# Mutating a minibinder against a Methanosphaera MarR-type protein

The target is an HTH marR-type domain-containing protein from Methanosphaera.

Target sequence: MAHKHDKIIANYKSIGDLSSILSNSREDYILDHLNIHLHKGQLKLLEKIKKEQKPHHKAIRMKKYKELMNNDEATPEHFELHQKIFINKIKKLENKGLIKADFEVDLLPYEVEFTEKGKEILNEIDVLKQKWEDEIFKDFEDKDKLLTYLQQVAPKAAKISYARIKKQKGVY

Starting binder: SIKEIKKLLKKMVKITKRFFERLREAIEEIVEKNKDGDEDDLKEDLKIAVEIFPRFLIRRLMKVLKKIKKVLKQ

Here is the predicted structure of the unmutated complex.
Amino acid sequence: MAHKHDKIIANYKSIGDLSSILSNSREDYILDHLNIHLHKGQLKLLEKIKKEQKPHHKAIRMKKYKELMNNDEATPEHFELHQKIFINKIKKLENKGLIKADFEVDLLPYEVEFTEKGKEILNEIDVLKQKWEDEIFKDFEDKDKLLTYLQQVAPKAAKISYARIKKQKGVY
Amino acid sequence: SIKEIKKLLKKMVKITKRFFERLREAIEEIVEKNKDGDEDDLKEDLKIAVEIFPRFLIRRLMKVLKKIKKVLKQ
Repeated sequence: MAHKHDKIIANYKSIGDLSSILSNSREDYILDHLNIHLHKGQLKLLEKIKKEQKPHHKAIRMKKYKELMNNDEATPEHFELHQKIFINKIKKLENKGLIKADFEVDLLPYEVEFTEKGKEILNEIDVLKQKWEDEIFKDFEDKDKLLTYLQQVAPKAAKISYARIKKQKGVY
Repeated sequence: SIKEIKKLLKKMVKITKRFFERLREAIEEIVEKNKDGDEDDLKEDLKIAVEIFPRFLIRRLMKVLKKIKKVLKQ
């Protein structure tokens, strides 16, 4: 089964590599136990939609797309490609009964709402995240210490990411 | 004039080179975005790119060909 992968993991000395393993494990756990069949891309899209329901994130996305449209380096074929890909991925979630979309909104269909089934799936995802965490830390006594240490380093990592986002202004 | 036609043909070459560069960039982006995803999603995204990008190439080339035709009429 995963005997070769177990040996590779045992040799990891990087917090970054181990964190990637944890993140991938949680995602796989959710996909394997969820009451509906989703692939990784669909799970990520659902979580992106949930995050972007807040008005602040919608405004940032719309401003960024308007800047790209007015950029001399922007190409209409790339905008049409991104729009059609997004619409198709949204339609697949709509066909599963998870969301309801309005495609008449400007450049992108940001007017997406979760159905009752969609809200139930989002709640189930949250439950599965907790079950995964409980499973991997079942016999781990120092979980609170680990959490405290991660809370100390995560803001530093976030500052690095913000600096990169400023440098890439107007690319996406 | 022959000079004007040469300039327009050079423009057609530039349009074609830019098309292949931008199509390559789009394909690389689609592959990267779908590297951990479903094979069907990758196939669908690539199919969309192949449908969109040639349409813009043809449109741009036809604009130049119309200009060449007008110059030849003079």

All structures and binding outcomes here are computed predictions, not experimental measurements.

## Arg60→Lys

Arg60, in the binder's second helix, forms a salt bridge with the target's Glu77. With lysine in its place, predicted affinity falls, and the starting design remains the parent.

Lys60 keeps the positive charge but only grazes Glu77. The shorter side chain probably holds that glutamate less well, and a new hydrogen bond from binder Glu29 to target His82 does not compensate.

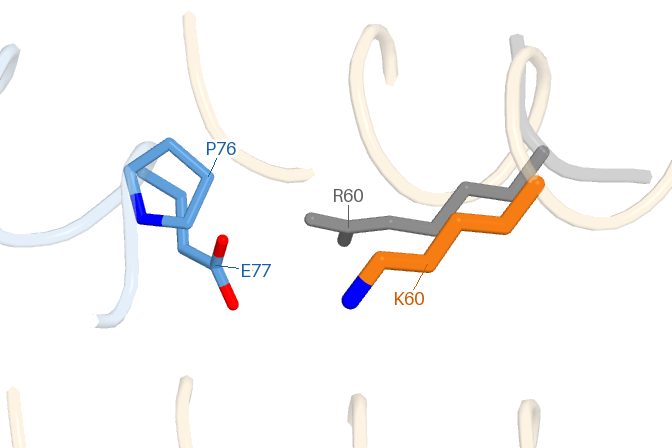
Arg60→Lys beside target Pro76 and Glu77, with the old side chain in gray, the new one in orange and target residues in blue. The close-ups each come from a single predicted structure, whose polar contacts are dashed; the discussion ignores those that don't recur across predictions.

## Ala26→Tyr

Ala26, in the binder's first helix, lightly brushes target His78 and Leu81. The tyrosine mutant is a predicted loss and is dropped.

Tyr26 hydrogen-bonds to target Thr75 and rests against His78, while binder Glu29 and Lys33 bond to His82. However, binder Arg22 loses its packing with Thr75 and His78, and binder Phe53 also leaves His78. The ring seems to displace neighbors that already fit well.

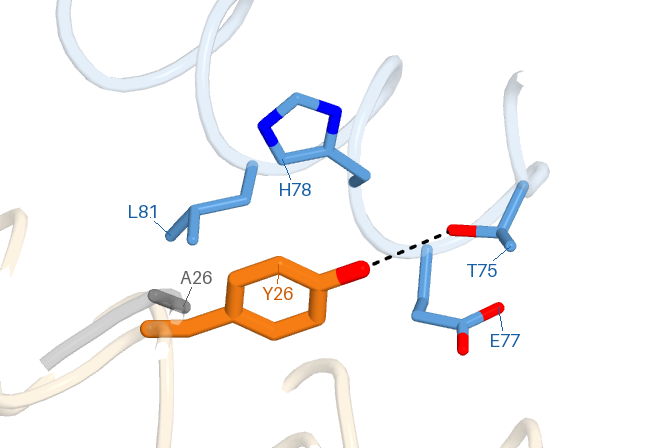
Ala26→Tyr with target Thr75, Glu77, His78 and Leu81.

## Phe56→Trp

Phe56, in the binder's second helix, lies against target Pro76 and Glu77. Computed binding is essentially unchanged with tryptophan, so the parent stays.

Trp56 keeps that packing and adds a hydrogen bond to target Glu80, but binder Arg22 and Phe53 lose their packing with His78. These changes may cancel out.

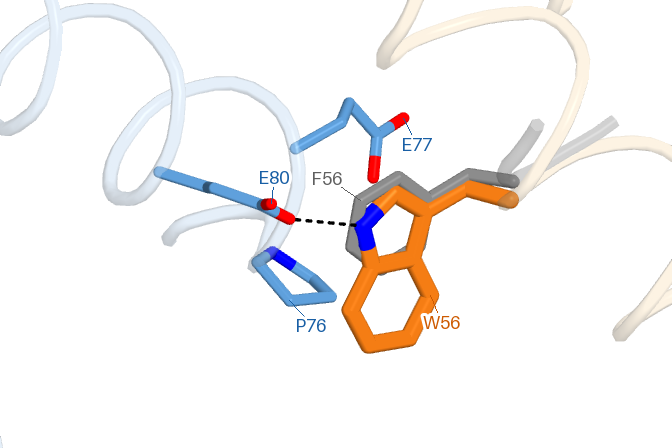
Phe56→Trp with target Pro76, Glu77 and Glu80.

## Gly37→Phe

Gly37 sits in the loop between the binder's helices and has no consistent contact with the target. Predicted affinity rises with phenylalanine, and this mutant becomes the parent.

The ring settles against target Gly41, Gln42 and Lys89. Because Gly41 has no side chain, it leaves room for a flat ring to approach the helix, and glutamine and lysine offer methylene groups to lean on. Covering this surface probably explains the gain. Nearby, binder Asp38 takes over from Asp41 in hydrogen-bonding to target His39.

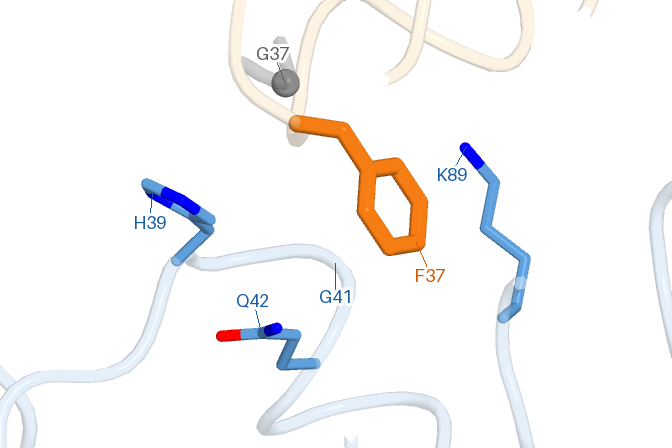
Gly37→Phe with target His39, Gly41, Gln42 and Lys89.

## Phe37→Tyr/Ile48→Met

The binder's Phe37 covers target Gly41, Gln42 and Lys89, while Ile48 in its second helix contacts Leu81, Lys84 and Ile85. Together the mutations leave predicted affinity about level, and neither is kept.

Tyr37 retains the ring's contacts and adds a hydrogen bond to the Gly41 backbone. Met48 trades Leu81 for target Asn88, to which binder Glu44 now hydrogen-bonds. Such exposed hydrogen bonds may be worth little, since water can satisfy the same groups.

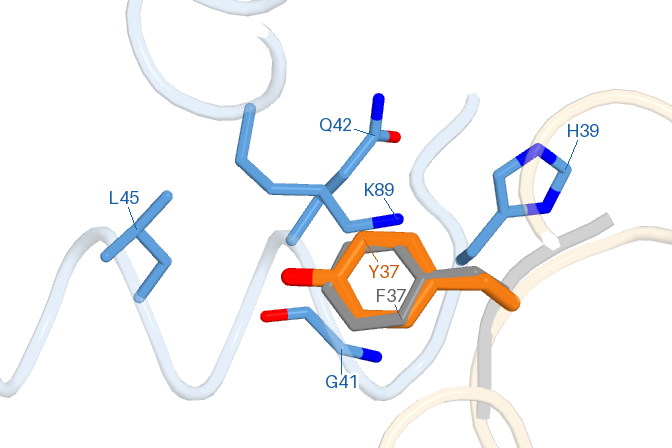
Phe37→Tyr with target His39, Gly41, Gln42, Leu45 and Lys89.

## Lys33→Ile/Asp38→Ser

Lys33, in the binder's first helix, makes only glancing contact with target His82. Asp38, in the loop, sits against target His39 and hydrogen-bonds to it. The modelled interface improves, and both mutations pass into the new parent.

Ile33 just grazes target Lys89, and Ser38 stays against His39 without the hydrogen bond. Elsewhere, binder Arg22 gains a backbone hydrogen bond to target His78, and binder Ile30 loses Ile85. These contacts do not clearly explain the gain, and neither mutation can be credited alone.

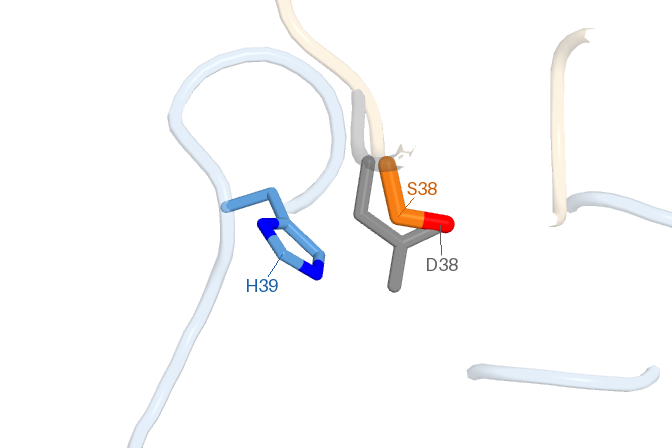
Asp38→Ser with target His39.

## Asp45→Leu

Asp45, in the binder's second helix, rests on target Ile85 and forms a salt bridge with Lys89. Computed binding goes down sharply with leucine, and the mutant is discarded.

The prediction no longer places the binder reliably, so there are no new contacts to interpret. Leucine might seem a natural partner for Ile85, but it cannot pair with Lys89, and losing that charge pairing is a plausible cause.

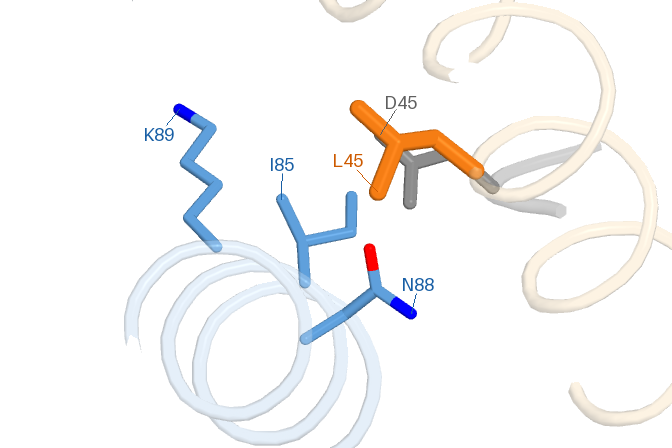
Asp45→Leu with target Ile85, Asn88 and Lys89.

## Phe37→Trp/Asp45→Asn

Both binder positions touch target Lys89: Phe37 leans on it, along with Gly41 and Gln42, and Asp45 pairs with its charge beside Ile85. The result is a predicted loss, leaving the parent in place.

Trp37 spreads further, adding target His39, Leu45 and Lys92. Asn45 keeps Ile85 but has no salt bridge, and binder Asp41 loses its own bridge to Lys89. Binder Ser38 also leaves His39, and Arg22 loses its backbone bond to His78. Stripping Lys89 of its acidic partners would fit the leucine result, though the bulkier ring could also be responsible.

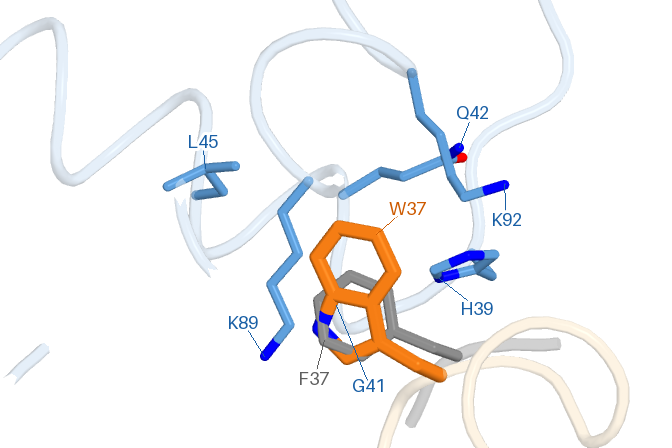
Phe37→Trp with target His39, Gly41, Gln42, Leu45, Lys89 and Lys92.

## Glu29→Leu

In the current parent, Glu29 on the first helix lies against target His82 and hydrogen-bonds to it. Leucine makes no appreciable difference to predicted affinity and is not adopted.

Leu29 has no lasting contact with the target, which suggests that the His82 bond contributes little.

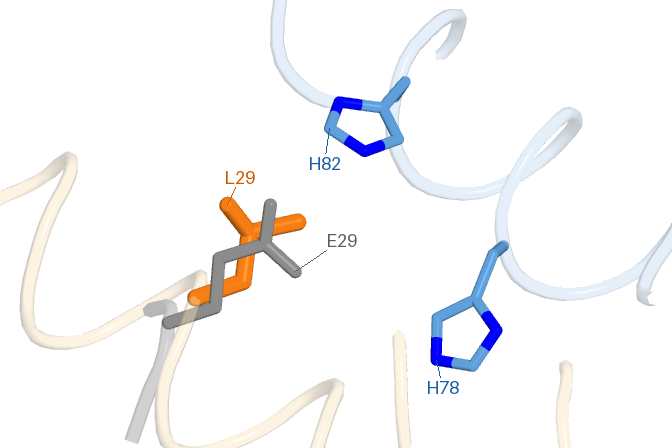
Glu29→Leu with target His78 and His82.

## Asp36→Trp

Binder loop residue Asp36 makes backbone-to-backbone hydrogen bonds with target Lys40 and Gly41, rests against Lys40 and forms a salt bridge with Lys44. The modelled interface is about as good with tryptophan, and the parent carries on.

Trp36 lies along both lysines and keeps the Gly41 backbone bond, while binder Arg22 gains a bond to the backbone of target Ala74. Ring packing on the lysine chains may offset the lost salt bridge and Lys40 bond.

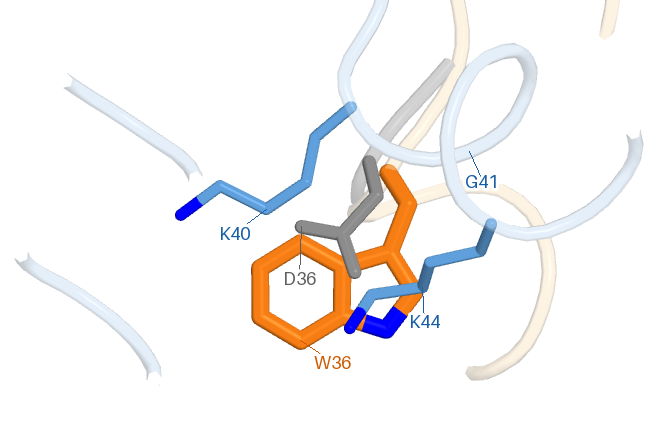
Asp36→Trp with target Lys40, Gly41 and Lys44.

## Arg60→Tyr

This mutation replaces the binder arginine that pairs with target Glu77. Computed binding holds steady, so Arg60 stays.

Tyr60 hydrogen-bonds to Glu77 and lies against it. Since neutral tyrosine is tolerated and charged lysine is not, firm contact with Glu77 appears to matter more than the charge itself.

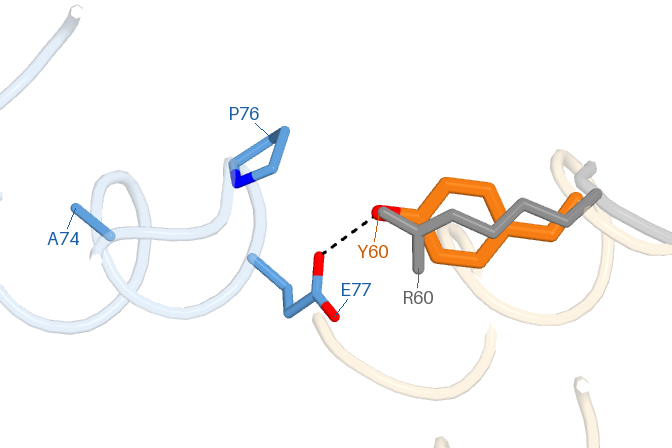
Arg60→Tyr with target Ala74, Pro76 and Glu77.

## Ile48→Met

In this parent, Ile48 touches target Leu81 and Lys84. Methionine on its own brings no clear predicted gain or loss and is set aside.

Met48 again shifts toward target Asn88, contacting Lys84 and Ile85 too, while binder Ala49 picks up Leu81. Binder Ile52 loses Lys84, Arg55 comes near that like charge, and Arg22 loses its backbone bond to His78. The contacts seem to be redistributed with no net benefit.

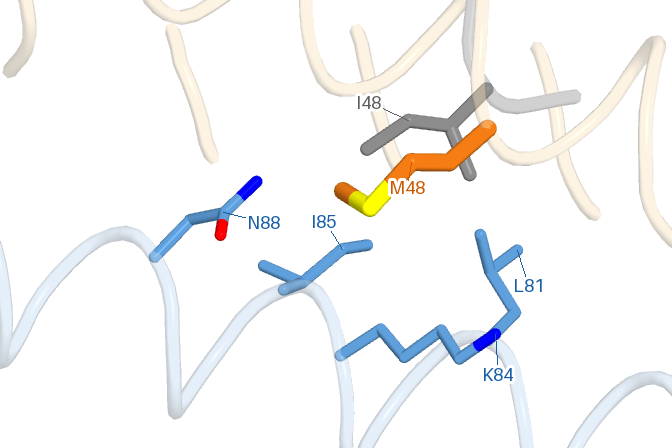
Ile48→Met with target Leu81, Lys84, Ile85 and Asn88.

## Ile48→Glu

Here an acid replaces the same binder isoleucine, next to target Leu81 and Lys84. Predicted affinity hardly moves, and the parent is retained.

Glu48 rests against Lys84 and hydrogen-bonds to target Asn88. Binder Ala49 again takes up Leu81, and Arg22 again loses its backbone bond. The position probably lies at the edge of the hydrophobic patch, where a long polar side chain also fits.

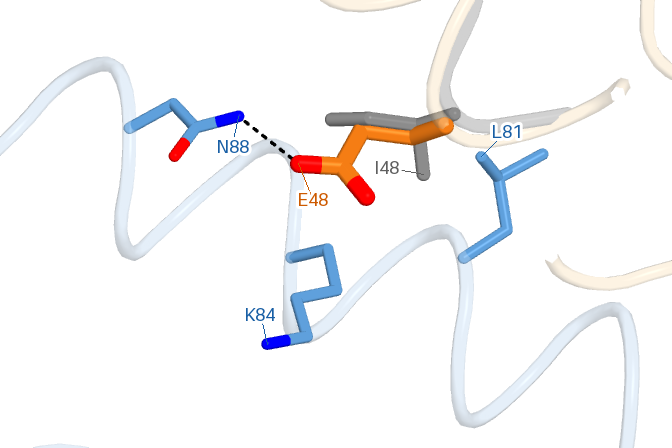
Ile48→Glu with target Leu81, Lys84 and Asn88.

## Asp36→Glu/Ser38→Pro

In the binder's loop, Asp36 engages target Lys40, Gly41 and Lys44, and Ser38 touches His39. The double mutant is level with the parent in computed binding and is not carried forward.

Glu36 keeps the Lys44 salt bridge, the Lys40 packing and the Gly41 backbone bond, but loses the backbone bond to Lys40. Pro38 contacts His39 and Gln42, and binder Ile30 regains target Ile85. The loop apparently tolerates changes on either side of Phe37.

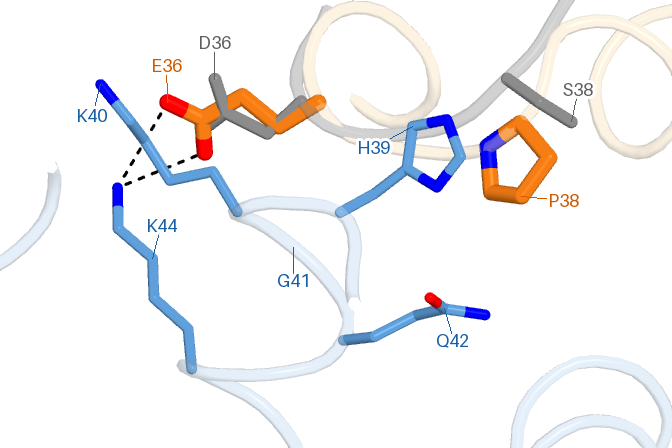
Asp36→Glu/Ser38→Pro with target His39, Lys40, Gly41, Gln42 and Lys44.

## Phe37→Asn

A small polar side chain replaces the binder ring that covers target Gly41, Gln42 and Lys89. The modelled interface deteriorates, so Phe37 stays.

Asn37 reaches only target His39. Binder Ser38 loses His39, Asp41 swaps its Lys89 salt bridge for a bond to His39, and Arg22 loses its backbone bond to His78. As with glycine, the surface goes uncovered, supporting the idea that the ring's packing drives the gain here.

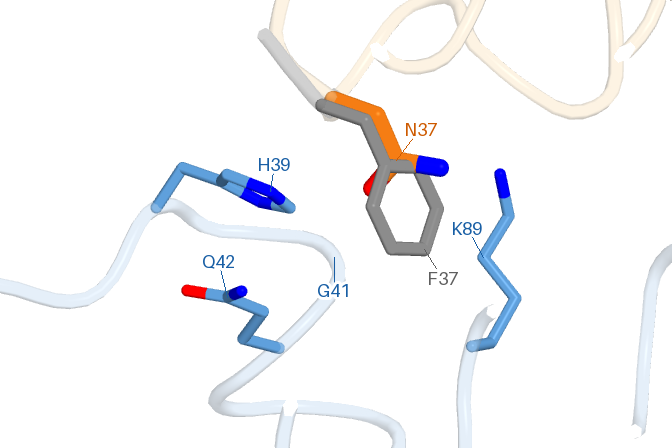
Phe37→Asn with target His39, Gly41, Gln42 and Lys89.

## What the predictions favor

The best design is Lys33→Ile/Gly37→Phe/Asp38→Ser. Its predicted binding is far better than the starting design's, and its interface is modelled with confidence.

Final binder: SIKEIKKLLKKMVKITKRFFERLREAIEEIVEINKDFSEDDLKEDLKIAVEIFPRFLIRRLMKVLKKIKKVLKQ

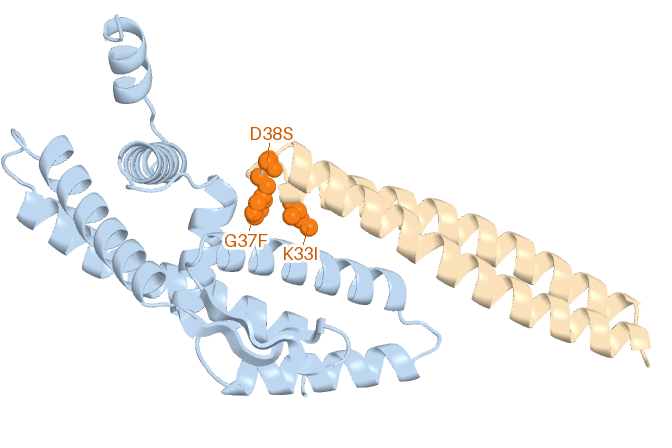
The final complex, with the target in pale blue, the binder in pale orange and side chains that differ from the start as orange spheres.

The predictions favor an aromatic ring at binder position 37, over target Gly41, Gln42 and Lys89. Phenylalanine has the clearest support, and tyrosine appears tolerated. They also favor an acid at position 45 facing Lys89, alongside binder Asp41 and Glu44, which also pair with the target's lysines at that end of the site.

In the middle, binder Ile30, Ile48, Ile52 and Phe53 surround target Leu81, though only position 48 is varied here. At the far end, position 56 suits an aromatic ring against Pro76 and Glu77, and position 60 needs a firm hold on Glu77, as arginine or tyrosine provides. Positions 29, 36, 38 and 48 accept quite different side chains with little predicted change.

The changes to avoid are removing the charge at 45, leaving glycine or asparagine at 37, shortening Arg60 to lysine, and putting a bulky ring at 26, where it appears to crowd Arg22 and Phe53 away from target His78.